The target is a C4-type zinc ribbon domain-containing protein from Eisenbacteria bacterium.

Target sequence: MNDQLQALVALQDLDLLIREAKDPERATQEEELGFPLGGVDKLERTRERLAKQIDDRLLQLYERMSRRYDRVVVRVEGSVCLGCFMGLPTAATRRVSDSRRVENCENCGRILYRI

Starting antibody Fv, numbered sequentially along each of its heavy and light chains: VH: EVQLVQSGAEVKKPGESLRISCKGSGYTFTRYVIEWVRQMPGKGLEWMGDIYPDNSDTNYSPSFQGHVTISADKSISTAYLQWSSLKASDTAMYYCARGTKRGPLALSYWGQGTLVTVSS VL: DIVMTQTPLSLPVTPGEPASISCKSSQSILSFFGLKIVPTWYLQKPGQSPQLLIYWTSNRASGVPDRFSGSGSGTDFTLKISRVEAEDVGVYYCQNSNVFSFTFGQGTKLEIK

The predicted pose of the binder on its target:
Amino acid sequence: MNDQLQALVALQDLDLLIREAKDPERATQEEELGFPLGGVDKLERTRERLAKQIDDRLLQLYERMSRRYDRVVVRVEGSVCLGCFMGLPTAATRRVSDSRRVENCENCGRILYRI
Amino acid sequence: EVQLVQSGAEVKKPGESLRISCKGSGYTFTRYVIEWVRQMPGKGLEWMGDIYPDNSDTNYSPSFQGHVTISADKSISTAYLQWSSLKASDTAMYYCARGTKRGPLALSYWGQGTLVTVSS
Amino acid sequence: DIVMTQTPLSLPVTPGEPASISCKSSQSILSFFGLKIVPTWYLQKPGQSPQLLIYWTSNRASGVPDRFSGSGSGTDFTLKISRVEAEDVGVYYCQNSNVFSFTFGQGTKLEIK
């Protein structure tokens, strides 16, 4: 997995944490468990620094897709996109393993990676 | 259940302003893009643009850029389509629609439409 | 922009007979990151809002009868109705369904003759 995909997976994980931290129902739960509520600002500053490490076009693709999908960067398991659960052609699954490229699911358009 | 309820029909004259609305219910309004679609009398569907209410990020079809304004008020779960100066060619049915988060942009939920008539 | 071209534009059909609607895209891949065209199909019955029929080329939406089927790849896509019923009257639209471009075909009016 190339450095850009690693950064993008990390950005997505961070965005999910930020979304959870801003959820009114989640925020109430965290107060009841004694967790601090002021961490969102730190998460957002961390997001800014991480986003600067990502190619502008790839970041734009990710951000545009995140308006429409809860998870934009997804794993391929065997020949299956774990975003839409549709099978991929053999050539497409081989290209996901090529660390020099960013590949999209030909079905749903999600950004693919393989461990 | 997810519902998109649009404002009522409008009869206007050229040069007048207008804002029509689309109220979403039964889901978390800020989490879904709202699409606007025009259908001129006897014609097909045309995508106009969209808004992501969470941050008011808007996009316009090139054909509609500068001709309409899309906005939202997330405190009341409502999206808007607005003209500053209507033209007779704006006579059409206008739909709001919402997709799902699970797949392609399949517009699974449609408002009932708002008929706008602009006559001189 | 991707252009979606439907044929025929008018489709009179005898009840119980099959119907077939073609949708062709101007490109097989969007230039931005090579996304494929994976169309969505809608039916707009007279006086109603459009309703989703098919997504991801061939997947039926909830409540859509199995007499409706979608297929295709590349630039060529097809919606088929194995046996047309009176309730199938209306205008059928294909739509480019990727996250970057959002265009409809011209529509195909299905009528019972």

Every structure and binding outcome described here is a computational prediction, not a measurement.

The first mutant, light F32Y/V38I, has about the same predicted affinity as the starting design, which remains the reference. Light Phe32 packs on target Leu61, whereas tyrosine lies against target Arg57 and hydrogen-bonds to Gln60. Light residue 38 moves from target Asn107 to Cys108. The new hydrogen bond may be offset by the loss of a salt bridge between heavy Asp50 and target Arg67.

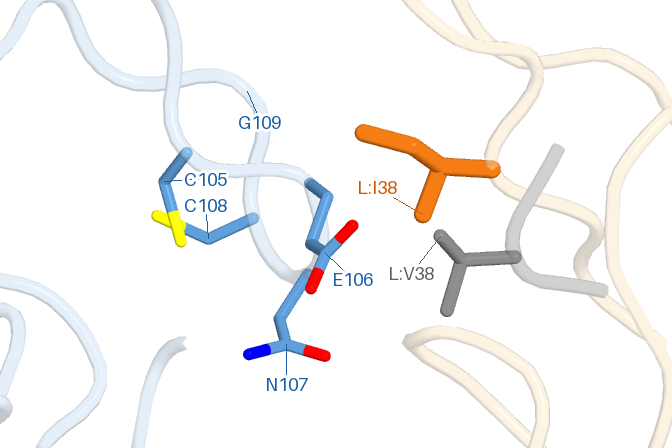
Light V38I near target Asn107 and Cys108, with the old side chain gray, the new one orange and the target's residues blue. Each close-up shows one of several predicted models, with close polar atoms joined by dashes; the text counts only contacts that most of the models share.

Heavy D50N with light V99K is far less likely to bind, by the model, and yields no reliable complex. In the reference, heavy Asp50 pairs with target Arg67 and Arg68, while light Val99 touches target Met65 and Arg68. Removing a negative charge and adding a positive one beside these arginines probably makes a poor electrostatic match.

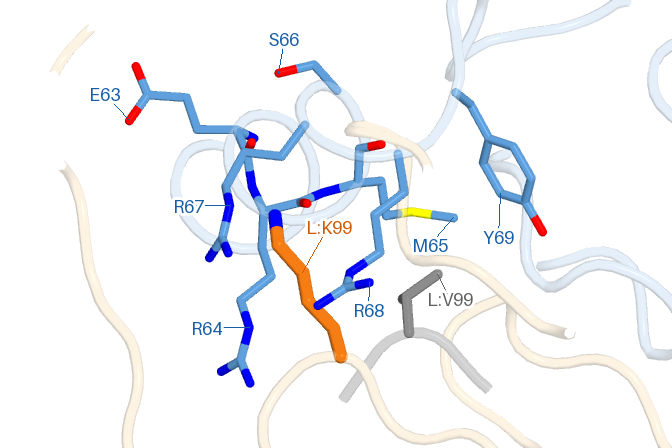
Light V99K laid onto the reference pose, beside target Arg64, Met65 and Arg68.

With heavy R102K and light V38I, predicted affinity is essentially unchanged, and the reference stays. Heavy residue 102 keeps its charge and only grazes the target, while light Ile38 rests on target Asn107 as valine does. Both changes conserve the local chemistry, which may explain the small effect.

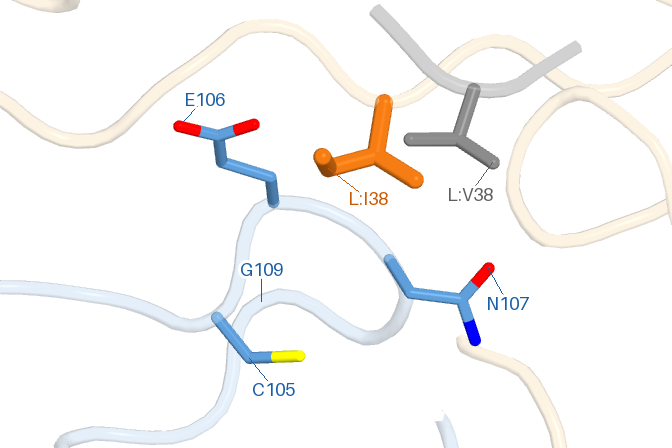
Light V38I beside target Glu106 and Asn107.

Heavy E35D/R102K with light F32Y raises predicted affinity and becomes the reference. The shorter heavy Asp35 keeps the salt bridge to target Arg68, heavy Lys102 stays peripheral, and light Tyr32 trades target Leu61 for Arg57. Target Arg64 now pairs with heavy Asp50, in place of Arg67, and hydrogen-bonds to the backbone of light Val99. Engaging Arg64 may underlie the gain. E35D is the only change not already seen in a neutral mutant, but it is not tested alone.

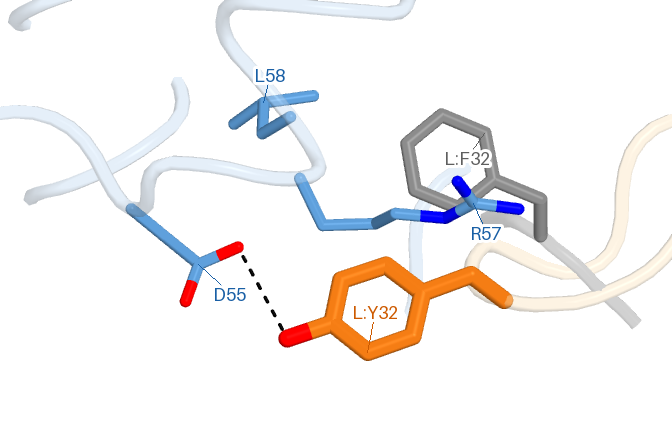
Light F32Y near target Arg57 and Leu58, with the old binder laid onto the new pose.

For heavy R31I/D35Y with light Y32I, predicted affinity is far lower, and the model finds no dependable pose. Heavy Ile31 removes a positive charge that sits near target Arg19, which ought to be harmless. However, heavy Tyr35 puts a bulky neutral ring where an acid pairs with target Arg68, and light Ile32 removes the ring that lies on target Arg57. These losses are the likelier causes.

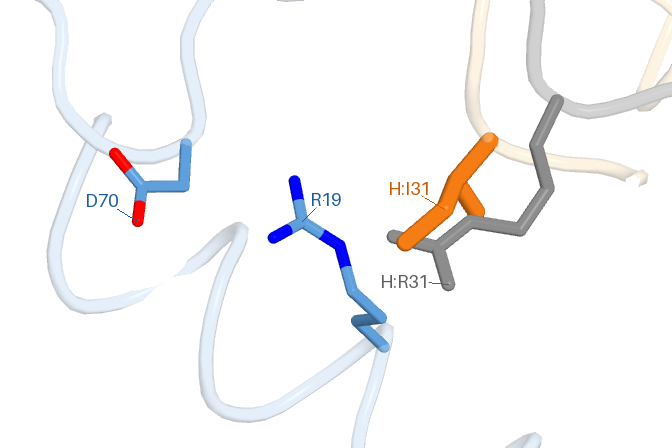
Heavy R31I with target Arg19 and Asp70.

Heavy Y52D with light W56S/V99D is also much less likely to bind, by the model, with no convincing placement. In the reference, heavy Tyr52 packs on target Arg67, light Trp56 covers target Cys84, Asn107 and Cys108, and light Val99 meets target Arg64 and Met65. Small polar side chains presumably cannot replace this packing, even when they bring acids toward arginines.

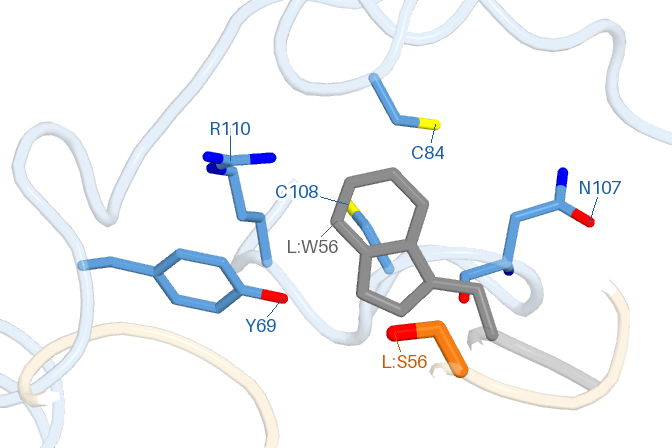
Light W56S laid onto the reference pose, near target Cys84, Asn107 and Cys108.

Heavy D35S/L105I lowers predicted affinity sharply. Heavy Ser35 loses the salt bridge to target Arg68, and heavy Ile105 loses leucine's packing on target Arg68 and Tyr69. The binder shifts, and heavy Asp50 lets go of target Arg64. The acid at heavy 35 may help hold the whole arginine cluster in register.

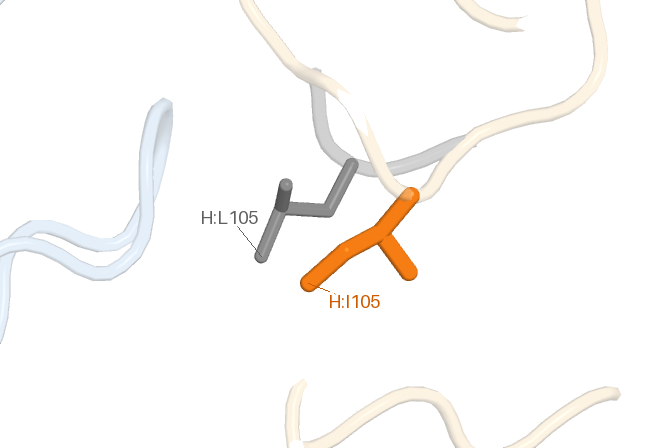
Heavy L105I, with the old binder laid onto the new pose and no target residue close enough to draw.

Heavy L105G with light V38I/P39V is more likely to bind, by the model, and takes over as the reference. Heavy Gly105 also gives up leucine's packing, but its neighbors now engage: heavy Gly103 forms a backbone-to-backbone hydrogen bond with target Arg68, and heavy Pro104 packs on target Tyr69. Glycine may let this loop, CDR-H3, settle closer in a way that branched isoleucine does not. Light Ile38 only brushes the target and light Val39 has no steady contact, though either could contribute indirectly.

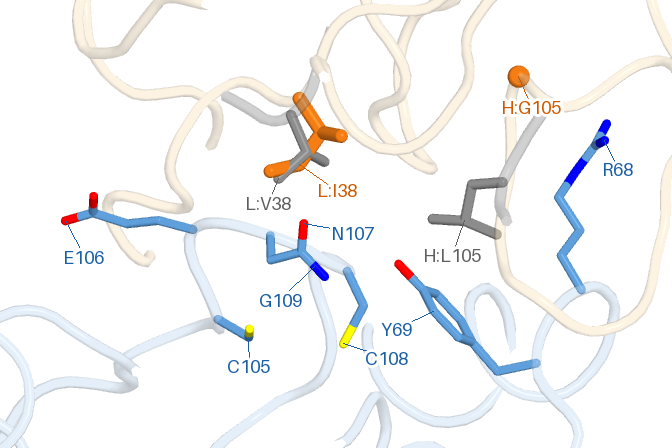
Light V38I and heavy L105G, with target Arg68, Tyr69 and the segment from Cys105 to Gly109.

With heavy D50L and light G34N, predicted affinity falls steeply and no trustworthy pose emerges. Heavy Leu50 cannot make aspartate's salt bridge to target Arg68, which is a plausible cause. Light Gly34 scarcely reaches target Arg101, but replacing it could also strain its loop.

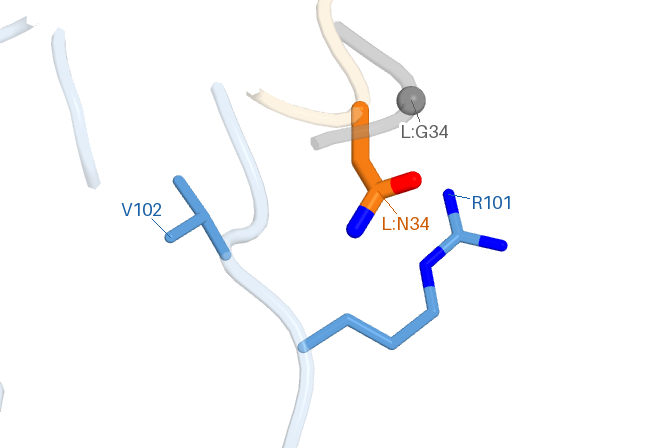
Light G34N laid onto the reference pose, near target Arg101 and Val102.

Heavy K101H with light F102L gives higher predicted affinity, making it the new reference. Heavy His101 keeps lysine's packing on target Tyr69 and Asp70 and the backbone hydrogen bond with Asp70, but drops the bond to the backbone of target Arg67. Light Leu102 largely withdraws from target Arg68, where phenylalanine packs, and heavy Asp50 regains its salt bridge to target Arg64. Less positive charge and less crowding near the arginines could both help.

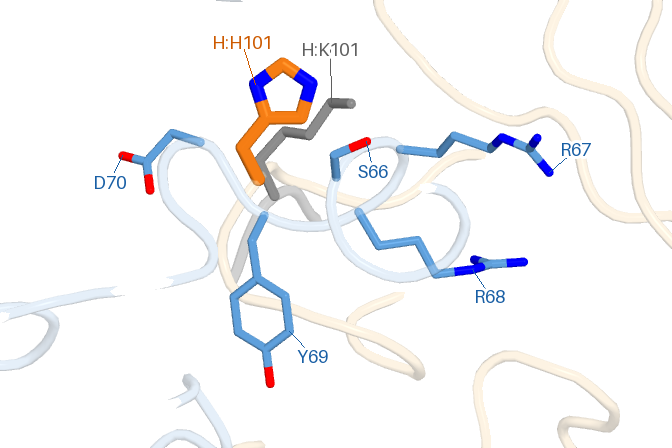
Heavy K101H beside target Arg67, Tyr69 and Asp70.

Heavy T100Q with light K36N/I38N is far less likely to bind, by the model. In the reference, light Lys36 forms a salt bridge with target Glu103, hydrogen-bonds to Asn104 and packs on Glu106. The shorter, neutral asparagine keeps none of this. Light Asn38 also loosens the packing on target Glu106 and Cys108, while heavy residue 100 has little contact to lose. The light-chain losses probably dominate.

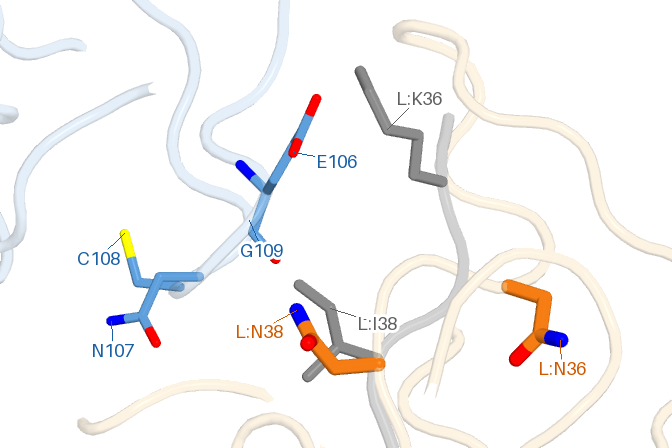
Light K36N/I38N near target Glu106, Asn107 and Cys108, with the old binder laid onto the new pose.

Predicted affinity is lower for heavy V33E/H101K with light L102F. Heavy Glu33 keeps valine's packing on target Arg67 and Arg68 and adds a salt bridge to Arg68. The other changes restore heavy Lys101 and light Phe102, both of which pack on that arginine. The extra salt bridge evidently does not make up for undoing a favorable pair of changes, and its own effect is unresolved.

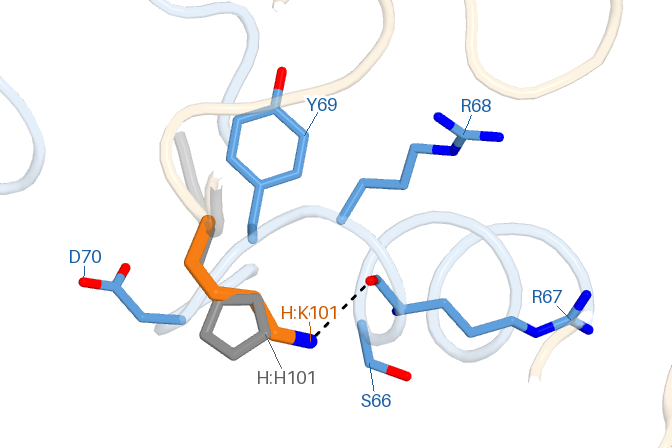
Heavy H101K beside target Arg67, Arg68, Tyr69 and Asp70.

Heavy V33Y/P104F brings a large drop in predicted affinity. Heavy Tyr33 keeps valine's contacts and adds a hydrogen bond to target Arg67. Heavy Phe104 retains proline's contact with target Tyr69 but not with Arg68, and the backbone bond from heavy Gly103 to Arg68 disappears. The added bulk, or the loss of proline's rigidity, may disturb the loop's fit.

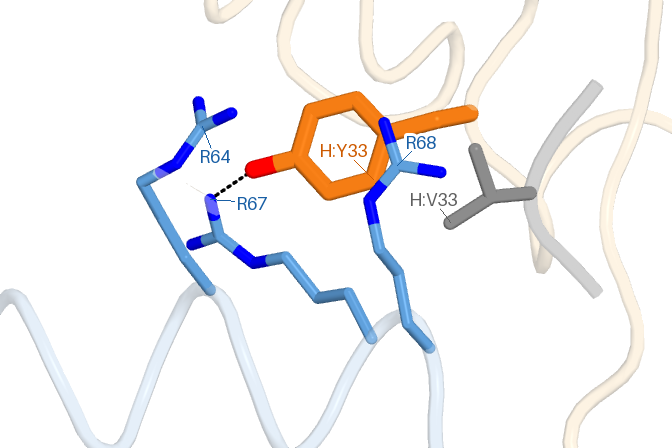
Heavy V33Y beside target Arg64, Arg67 and Arg68.

By the model, heavy Y52L/N59G/G103F is much less likely to bind. Heavy Leu52 hardly touches target Arg67, on which tyrosine packs, and heavy Gly59 loses asparagine's contact with target Arg64. Heavy Phe103 lacks glycine's backbone bond to target Arg68, and the one between heavy His101 and target Asp70 goes too. New polar contacts with Arg67 apparently cannot compensate.

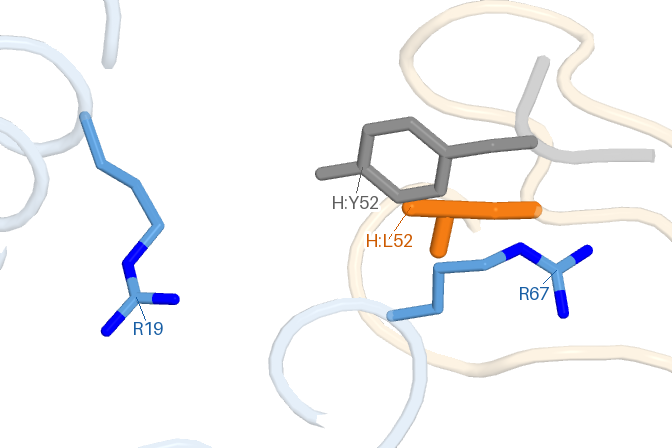
Heavy Y52L with target Arg19 and Arg67.

Light L35V/L102P has lower predicted affinity. Light Leu35 spans target Leu61 and Asn104, whereas the shorter valine reaches only Asn104. Light Pro102 loses a marginal contact with target Arg68 and may constrain its loop. Either the missing hydrophobic contact or the altered backbone could account for the decline.

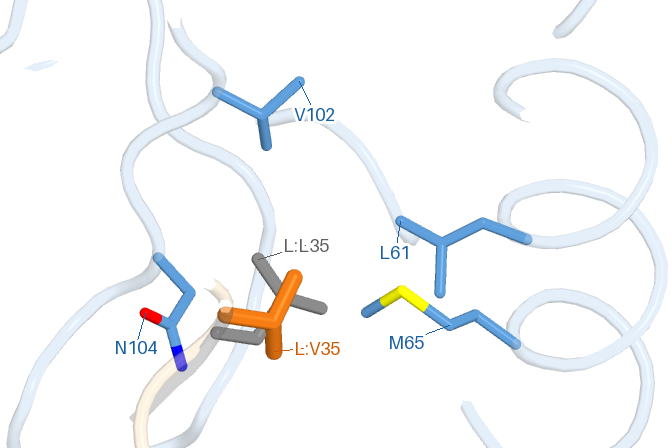
Light L35V among target Leu61, Met65, Val102 and Asn104.

Heavy H101Y with light N59D/V99I is far less likely to bind, by the model. Heavy Tyr101 packs on target Arg68 as well as Tyr69 and Asp70, but loses histidine's backbone bond with Asp70. Light Ile99 leaves target Arg64 for Arg68 and Tyr69, and light Asp59 loses a faint contact with target Asn107. The binder shifts, breaking the heavy Asp50 bridge to target Arg64 and the heavy Gly103 bond to target Arg68. The larger side chains seem to push the interface out of register.

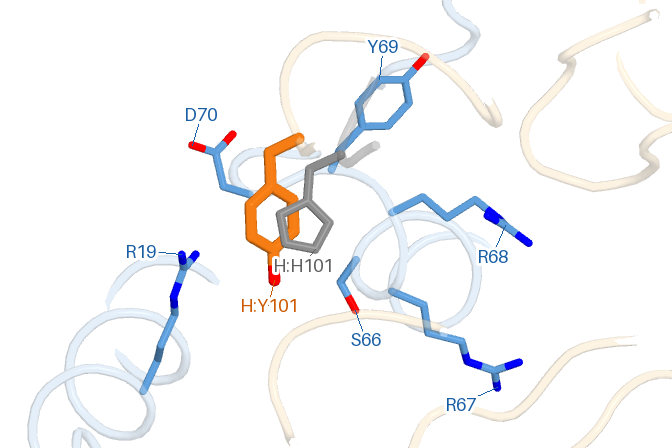
Heavy H101Y beside target Arg68, Tyr69 and Asp70.

The best design overall carries heavy E35D/K101H/R102K/L105G and light F32Y/V38I/P39V/F102L. Its predicted affinity is far higher than that of the starting design, and its interface is modelled with confidence.

Final sequence: VH: EVQLVQSGAEVKKPGESLRISCKGSGYTFTRYVIDWVRQMPGKGLEWMGDIYPDNSDTNYSPSFQGHVTISADKSISTAYLQWSSLKASDTAMYYCARGTHKGPGALSYWGQGTLVTVSS VL: DIVMTQTPLSLPVTPGEPASISCKSSQSILSYFGLKIIVTWYLQKPGQSPQLLIYWTSNRASGVPDRFSGSGSGTDFTLKISRVEAEDVGVYYCQNSNVFSLTFGQGTKLEIK

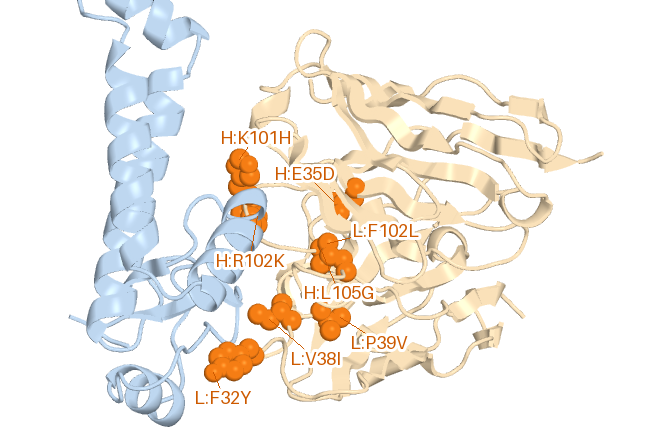
The final complex, with the target pale blue, the binder pale orange and the side chains that differ from the start as orange spheres.

The predictions favor a binder that meets target Arg64, Arg67 and Arg68 with both acids and close packing. Heavy Asp35, Asp50 and Asp57 supply the charge, while heavy Val33, Tyr52 and Asn59 and light Val99 pack against the arginines. They also favor a compact CDR-H3, with heavy His101, Gly103, Pro104 and Gly105, that lies on target Tyr69 and makes backbone hydrogen bonds with target Arg68 and Asp70.

On the light chain, the favored design places aromatic Tyr32, Phe33 and Phe100 and aliphatic Leu35 along the target helix bearing Arg57, Leu58 and Leu61. Light Lys36 offers a long, positive side chain to target Glu103 and Asn104, and light Ile38 and Trp56 cover the loop around target Cys108.

Because every mutant combines changes, the case for any single position is an inference. Taken together, the predictions argue against neutralizing heavy 35 or 50, adding bulk to CDR-H3, replacing light Val99 with a charged or larger residue, and shortening light Leu35, Lys36 or Trp56 or heavy Tyr52. An added salt bridge or hydrogen bond appears to be worth little if the surrounding fit suffers.